Substitutions in a minibinder against an Agrobacterium helix-turn-helix protein

The target is a helix-turn-helix domain-containing protein from Agrobacterium.

Target sequence: MMSDGSHDILGMLREIEAHYRAKGASSPQNEIADALGVNQSAVSKWLTKKVRPDRHAVKIMALYYQTTGNAVRLPLVQDRLPAEIKTLVEIARELGTDERASVVDYASSLLSKGS

Starting binder sequence: SEVIRAVQDFLEEAREAAEEFDKKFKKAKSKEAIKKIIADELDLLLEMLDAIFVVEYLLKENPSEELERLLQSLVSMFQKMAEYFVERLKELNQ

Predicted starting complex, target first:
């Protein structure tokens, strides 16, 4: 089901919505918005075809595979990154956009410690 | 397909954004502007990782040379961007 190749971005978004609904979310669109770091009105406009996701399409696809595909991040990325960058990225994923400026400050401090 | 095209479009946008990052960094007049520019680049790096994740999943399900080439392009671009990002972070501390 997850890999039938007939899915498009909107179809993926609808399956994510169904996933959250099946888990009992009172507002699946709010869950999607929170997971993607956007406001709920953007999600609504995508689902009603008023606005195309454009650059957000990649985030939607990643969320789709994480929620409905039970996918995990592959070690390839971990093997190819300097340890400092891997740590920074993992921390940043747990933070919202406003807090990421603080991550920049923290990472700069770590990098300047002389290794 | 729409999925592959979306990742390809994203890669082109990321390439353009990386070129603009260097220009914005050189033109920034305050530390707060520089921090914002770097924060935006971190967001882009995270989106690159999402794209890599998506393509790796697609390859696992349906291997193809097109997806392999796309993955190599994403990984190569990500590595270049991450190295440049680290260099810019070091400059913030001087």
């Amino acid at each position: 089901m997850m890999s039938d190749g007939s899915h498009d971005i909107l179809g993926m978004l609808r399956e994510i919505e169904a996933h959250y609904r099946a888990k009992g979310a009172s507002s699946p669109q709010n869950e999607i918005a929170d997971a993607l770091g956007v406001n709920q009105s953007a999600v609504s406009k995508w689902l009603t075809k008023k606005v195309r996701p454009d650059r957000h399409a990649v985030k939607i696809m990643a969320l789709y595979y994480q929620t409905t595909g039970n996918a995990v991040r592959l070690p390839l990325v971990q093997d190819r990154l300097p340890a400092e960058i891997k740590t920074l990225v993992e921390i940043a994923r747990e933070l919202g956009t406003d807090e990421r400026a603080s991550v920049v400050d923290y990472a700069s401090s770590l990098l300047s410690k002389g290794s | 397909s729409e999925v592959i095209r979306a990742v390809q479009d994203f890669l082109e946008e990321a390439r353009e954004a990386a070129e603009e990052f260097d220009k914005k960094f050189k033109k920034a007049k305050s530390k707060e502007a520089i921090k914002k520019i770097i924060a935006d680049e971190l967001d882009l790096l995270l989106e690159m990782l999402d794209a890599i994740f998506v393509v790796e999943y697609l390859l696992k399900e349906n291997p193809s040379e097109e997806l392999e080439r796309l993955l190599q392009s994403l990984v190569s671009m990500f590595q270049k961007m991450a190295e440049y990002f680290v260099e810019r972070l070091k400059e913030l501390n001087q």

The structures and effects described here come from a structural model, so they are plausible predictions that no measurement has verified.

The first trial makes two substitutions in the binder's second helix, E47Q and A51F. E47 forms salt bridges with target R55 and K59, while A51 only grazes target V58. Predicted binding after these substitutions is far weaker. The model cannot place the variant with confidence, so its contacts are unknown. Losing the charge or crowding in a ring could each be responsible. The starting design remains the parent, the best design so far.

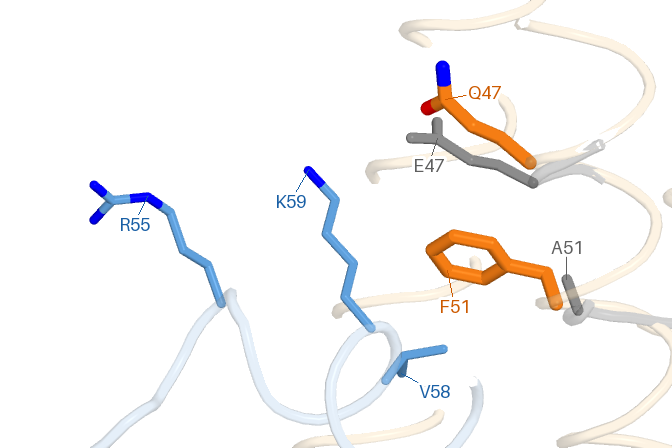
E47Q and A51F near target R55, V58 and K59, with old side chains gray, new ones orange and target residues blue. In every panel, a dashed line is a polar contact in that particular model; the description keeps to bonds found in a majority of the models.

The second trial tries K35R and Q79N. Binder K35 makes a salt bridge with target D105, and binder Q79, in the third helix, brushes target R80. In a word, the predicted effect is neutral. R35 keeps the salt bridge and N79 hydrogen-bonds to target Q78. Either positive side chain seems able to serve at position 35, and the parent stays.

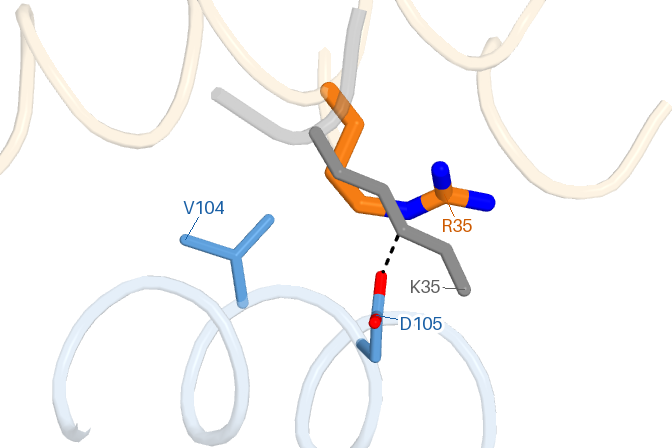
K35R beside target V104 and D105.

Next come V86I and L92F in the third helix. V86 rests on target I85 and L111, and L92 scarcely reaches target V104 and S108. Between parent and variant, neither is the better predicted binder. I86 lies against target E84 and I85, while F92 finds no lasting partner, so the extra bulk apparently buys nothing. Neither is kept.

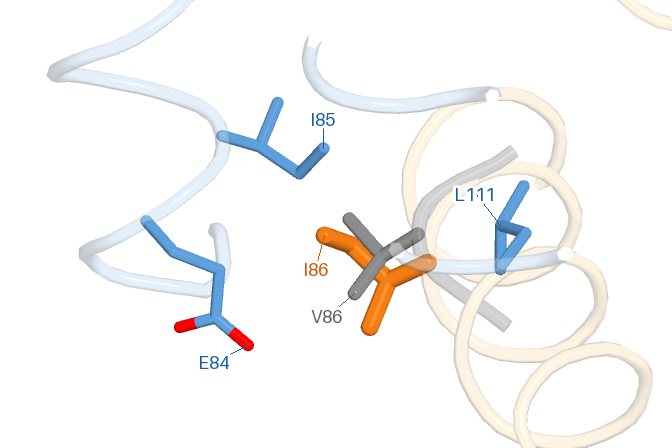
V86I with target E84, I85 and L111.

The fourth trial pairs I38S with E61T. Binder I38 leans on target V104, and binder E61 has no stable contact. The variant shows essentially no change in predicted affinity. Serine still reaches target V104 and T61 stays free, which suggests that position 38 does not need a large hydrophobic group. The parent is unchanged.

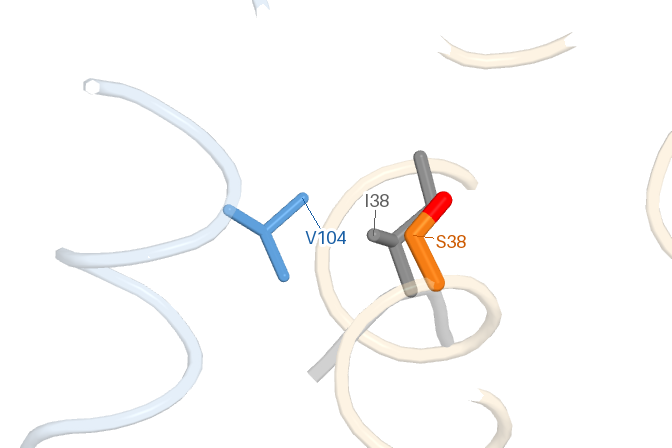
I38S next to target V104.

The fifth trial introduces L49E and F78Y. Binder L49 lies against target V77, V89 and R93, and binder F78 against target L81. With these in place, modelled binding is stronger than for the parent. E49 forms a salt bridge with target R93 and touches L76, while Y78 moves onto target Q78. Binder E83 also gains a salt bridge to target R80. Giving an arginine an acidic partner is a plausible benefit, though the tyrosine may contribute too. This variant becomes the parent.

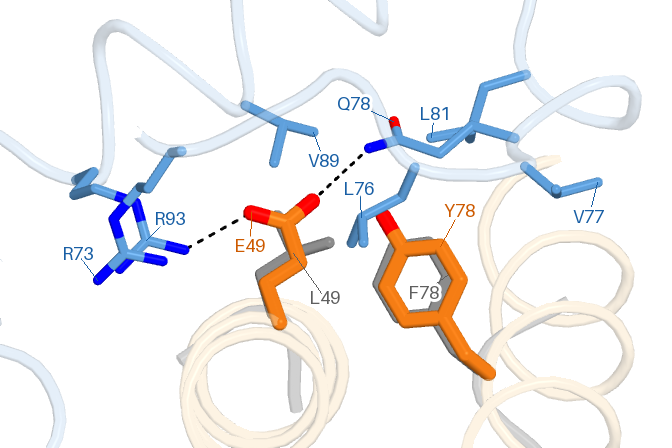
L49E and F78Y among target L76, V77, Q78, L81, V89 and R93.

The sixth trial combines L58P, Y78L and A82M. Binder L58 skims target Y65, Y78 sits on target Q78, and A82 on target L81. Binding after these substitutions is predicted to be weaker. P58 and M82 keep their predecessors' partners, but L78 only brushes target L76. The missing ring may matter, as may a proline within the second helix, where it cannot donate a backbone hydrogen bond. The variant is dropped.

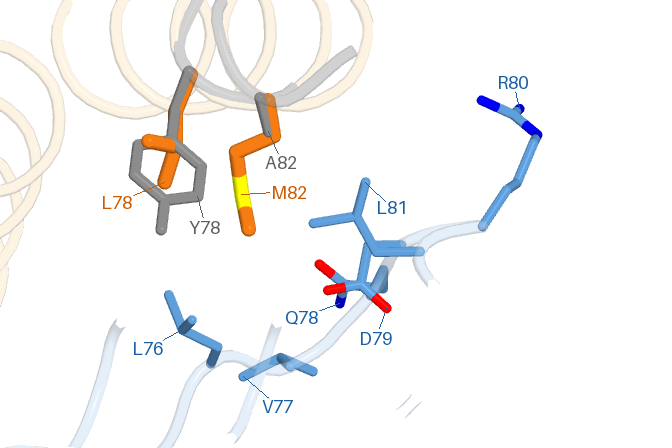
Y78L and A82M along target residues L76 to L81.

The seventh trial makes E2D, L42M and L46R. Binder E2 hydrogen-bonds to the backbone of target D8, L42 contacts target V89, R100 and V103, and L46 contacts target V89, A92 and R93. The computed result is much worse. D2 loses its hold, M42 retains only V89, and R46 sits close to the like-charged target R93. Binder E49 also loses its salt bridge. Repulsion and poorer hydrophobic packing are likely causes, and the parent stands.

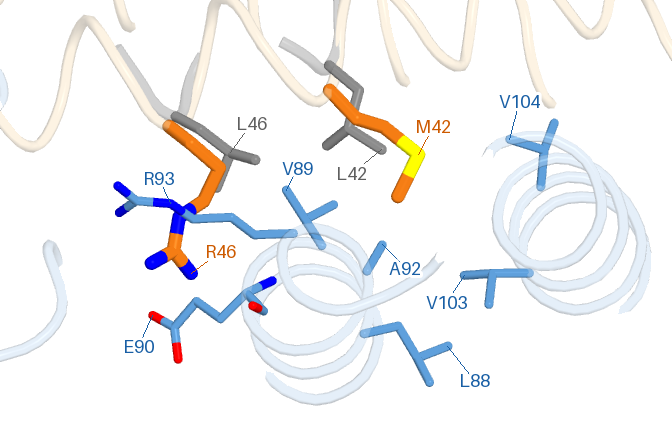
L46R and L42M facing target V89, A92, R93 and V103.

The eighth trial brings F53I, E83S and L92Q. Binder F53 nestles among target A62, Y65, Q66, A71 and R73, E83 pairs with target R80, and L92 lightly touches target V104 and S108. Of the two designs, the better predicted binder is the parent, which stays. I53 merely grazes target V77, S83 has no steady partner, and Q92 remains marginal. Isoleucine probably cannot cover the surface a flat ring does, although the lost salt bridge could also count.

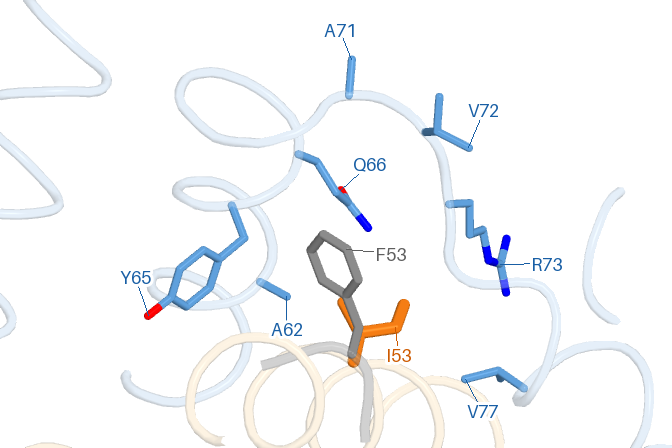
F53I near target A62, Y65, Q66, A71, R73 and V77.

The ninth trial changes the second helix with I34R, A39V and D43T. I34 has no regular contact, A39 touches target R100, and D43 makes a salt bridge with that same arginine. Set against the target, the variant gains predicted affinity. V39 extends across target R100, A101 and V104, T43 hydrogen-bonds to R100, and R34 stays out of contact. Fuller packing by valine may outweigh the lost salt bridge, but the effects cannot be separated. All three pass into the new parent.

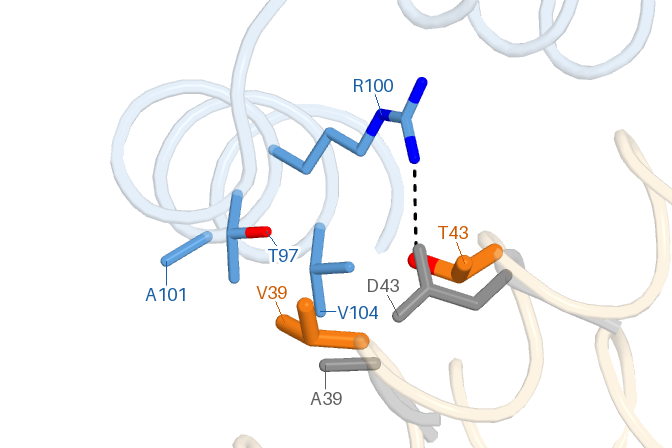
A39V and D43T against target T97, R100, A101 and V104.

The tenth trial tests L46E and E49Y. Binder L46 covers target V89, A92 and R93, and binder E49 pairs with R93. With these substitutions, expected binding is weaker than for the parent. The binder shifts position. E46 makes a salt bridge with target R100, and Y49 reaches target L81, K86, V89 and E90, but binder D50 loses its bridge to target R73. The new contacts probably fail to repay the cost of putting a charge on a hydrophobic patch and disturbing established pairs. Both are discarded.

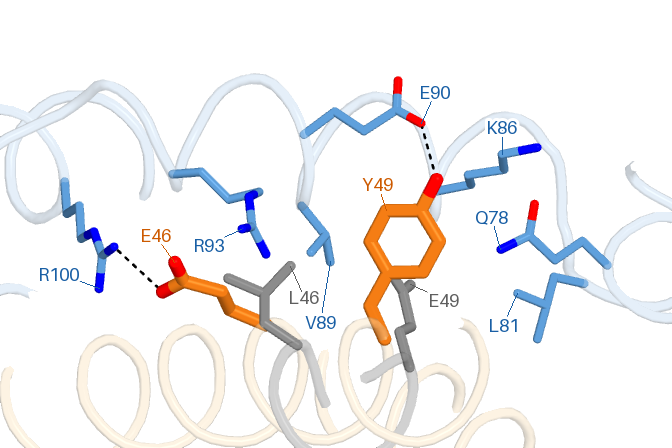
E49Y and L46E with target L81, K86, V89, E90, R93 and R100.

The eleventh trial makes V3F and Y78R. V3, in the binder's first helix, touches target M61, and Y78 now rests on target L76. Predicted binding after this pair is weaker. F3 spreads over target H7, D8, I9, M12 and M61, and R78 moves to target L81. Meanwhile the salt bridges from binder E49 to target R93 and from binder D50 to target R73 disappear. Local gains seem to come at the expense of the central fit, so the parent is retained.

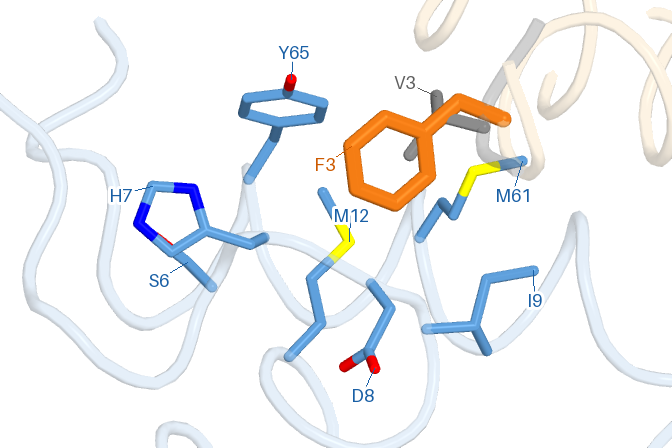
V3F beside target H7, D8, I9, M12 and M61.

The twelfth trial applies E2N, L46P and E49N. Binder E2 lies against target I9 and the like-charged D8, while L46 and E49 meet the target around V89 and R93 as before. The prediction, in short, is far worse. N2 hydrogen-bonds to target D8 and the backbone of S3, but P46 no longer covers target A92 and N49 makes no salt bridge. Proline probably also strains the second helix. None is carried forward.

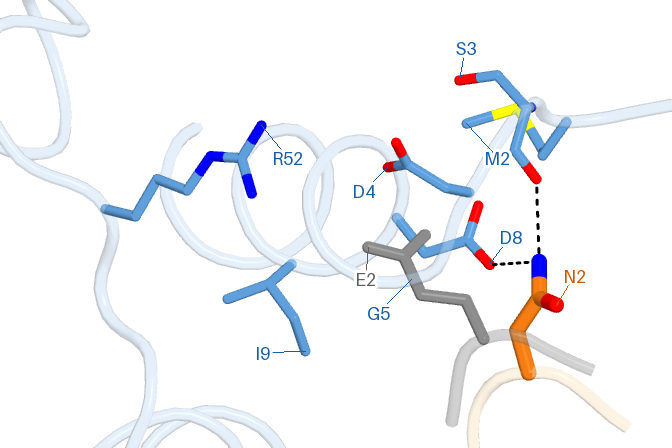
E2N near target S3, G5, D8 and I9.

The thirteenth trial takes D50I, F85W and N93T. Binder D50 touches target A62 and bridges target R73 and R93, F85 rests on target I85, and N93, in the terminal loop, hydrogen-bonds to target S108. The better predicted binder, by a wide margin, is the parent, and it stays. I50 makes only glancing contacts, W85 moves to target L88, and T93 loses touch. Removing an acid from between two arginines is the likeliest cause, though it is not tested alone.

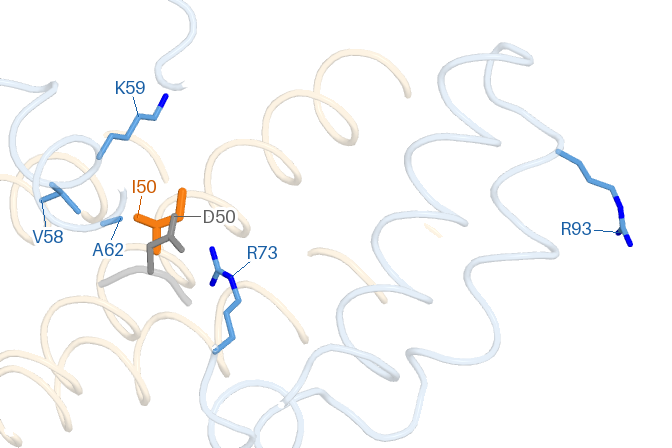
D50I with target V58, A62, R73 and R93.

The fourteenth trial pairs F53Q with N93T. Binder F53 occupies its site around target Y65, and binder N93 bonds to target S108. This variant shows a loss in computed affinity. Q53 hydrogen-bonds to target Q66 and touches R73 but leaves A62, Y65 and A71. T93 now contacts target S108 and hydrogen-bonds to S112. As with isoleucine, the ring's broad packing appears hard to replace. The parent carries on.

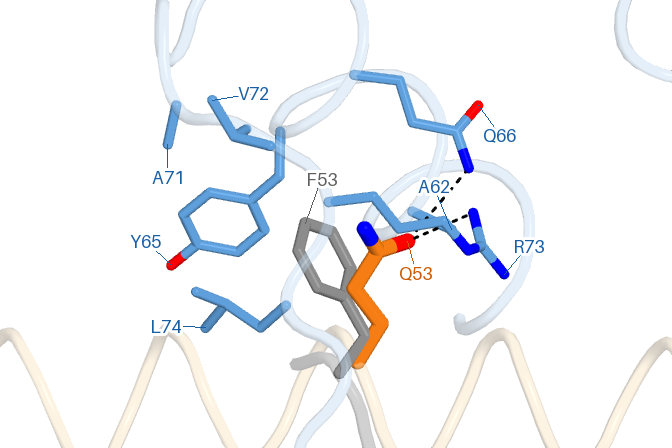
F53Q among target A62, Y65, Q66, A71 and R73.

The fifteenth trial introduces L42W and V86F. Binder L42 fits against target V89, A92 and R100, and binder V86 now touches target L81. With both in place, predicted binding is much weaker than for the parent. W42 contacts target L88, A92, R100, V103 and V104, and F86 contacts target I85, yet binder V39 comes away from target V104. The rings may wedge the helices apart, but the contacts alone do not explain so large a drop. The variant is set aside.

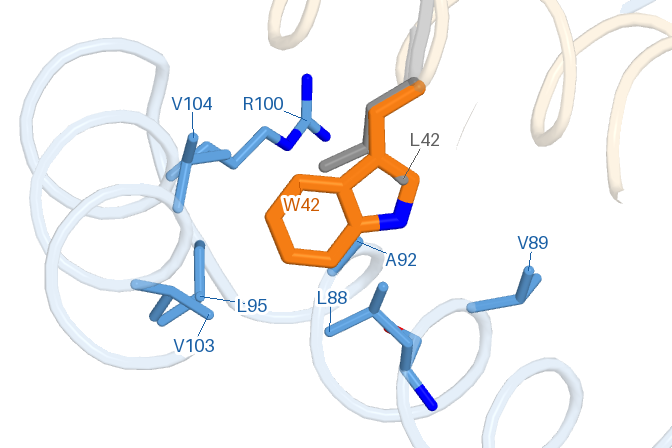
L42W against target L88, V89, A92, R100, V103 and V104.

The sixteenth trial makes V3P and Y57Q. Binder V3 touches target M61, and binder Y57 lies on target Y65 and A71. Binding after these substitutions is predicted to be stronger. P3 keeps M61 and Q57 keeps Y65. Binder E61 now touches and hydrogen-bonds to target Y65, and binder E2 bonds to the backbone of target I9. Glutamine may leave room for E61, and proline is usually tolerated in a helix's first turn, though neither can be credited alone. This becomes the parent.

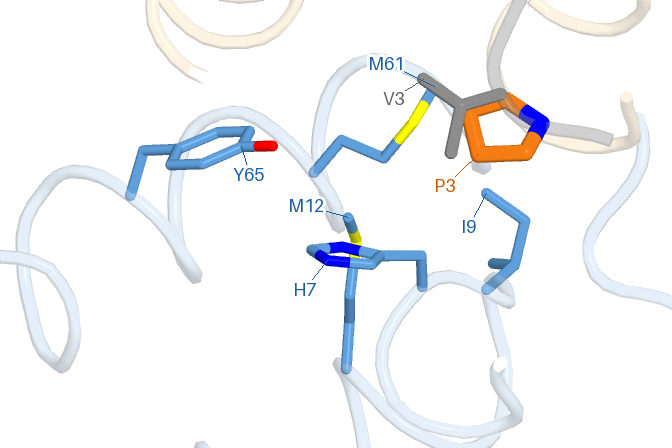
V3P near target H7, I9, M12 and M61.

The seventeenth trial combines A51V, F53V and Q57M. Binder A51 grazes target V58, F53 fills its usual site, and Q57 touches target Y65. In a word, the modelled outcome is worse. V51 meets V58 and M57 keeps Y65, but V53 contacts only target L74, and binder L42 and L46 both lose target V89. Once again, giving up the ring probably loosens the fit, and the variant is not kept.

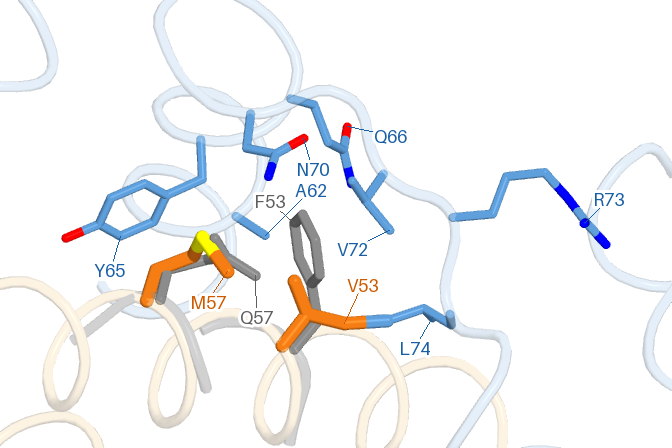
F53V and Q57M with target A62, Y65, Q66, R73 and L74.

The best design overall is the one from the sixteenth trial, carrying V3P, I34R, A39V, D43T, L49E, Y57Q and F78Y. Its interface is modelled with confidence, and it is predicted to bind far better than the starting design.

Final binder sequence: SEPIRAVQDFLEEAREAAEEFDKKFKKAKSKEARKKIIVDELTLLLEMEDAIFVVEQLLKENPSEELERLLQSLVSMYQKMAEYFVERLKELNQ

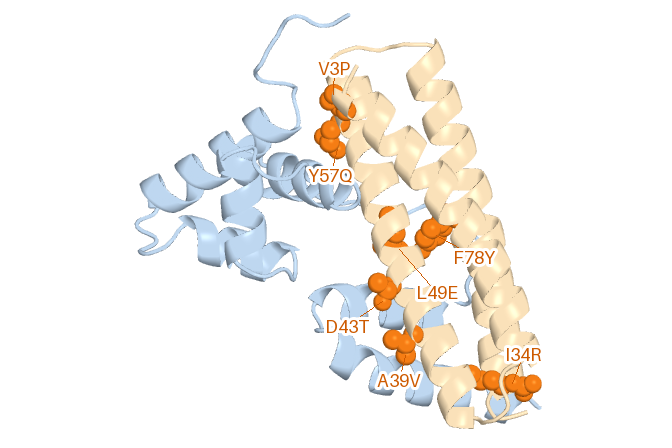
The final complex, with the target pale blue, the binder pale orange and the substituted side chains as orange spheres.

The predictions favor a binder whose second helix carries most of the interface, although every trial changes several residues, so advice on single positions is inference. They favor leucines at binder positions 42 and 46 over target V89 and A92, and phenylalanine at 53 against target A62, Y65, Q66, A71 and R73. Acids at binder 49 and 50 suit target R93 and R73, and a positive side chain at 35 suits target D105. Valine at 39 with threonine at 43 fits around target R100.

Toward the edges, the favored binder has a compact residue at 3 on target M61, glutamine and glutamate at 57 and 61 by target Y65, tyrosine at 78 by target L76 and Q78, and glutamate at 83 for target R80. Binder positions 38 and 92 appear more forgiving. The predictions argue against charge or proline at 46, losing the ring at 53, removing the acids at 49 and 50, and adding bulky rings at 3, 42 or 51 merely to reach more of the target.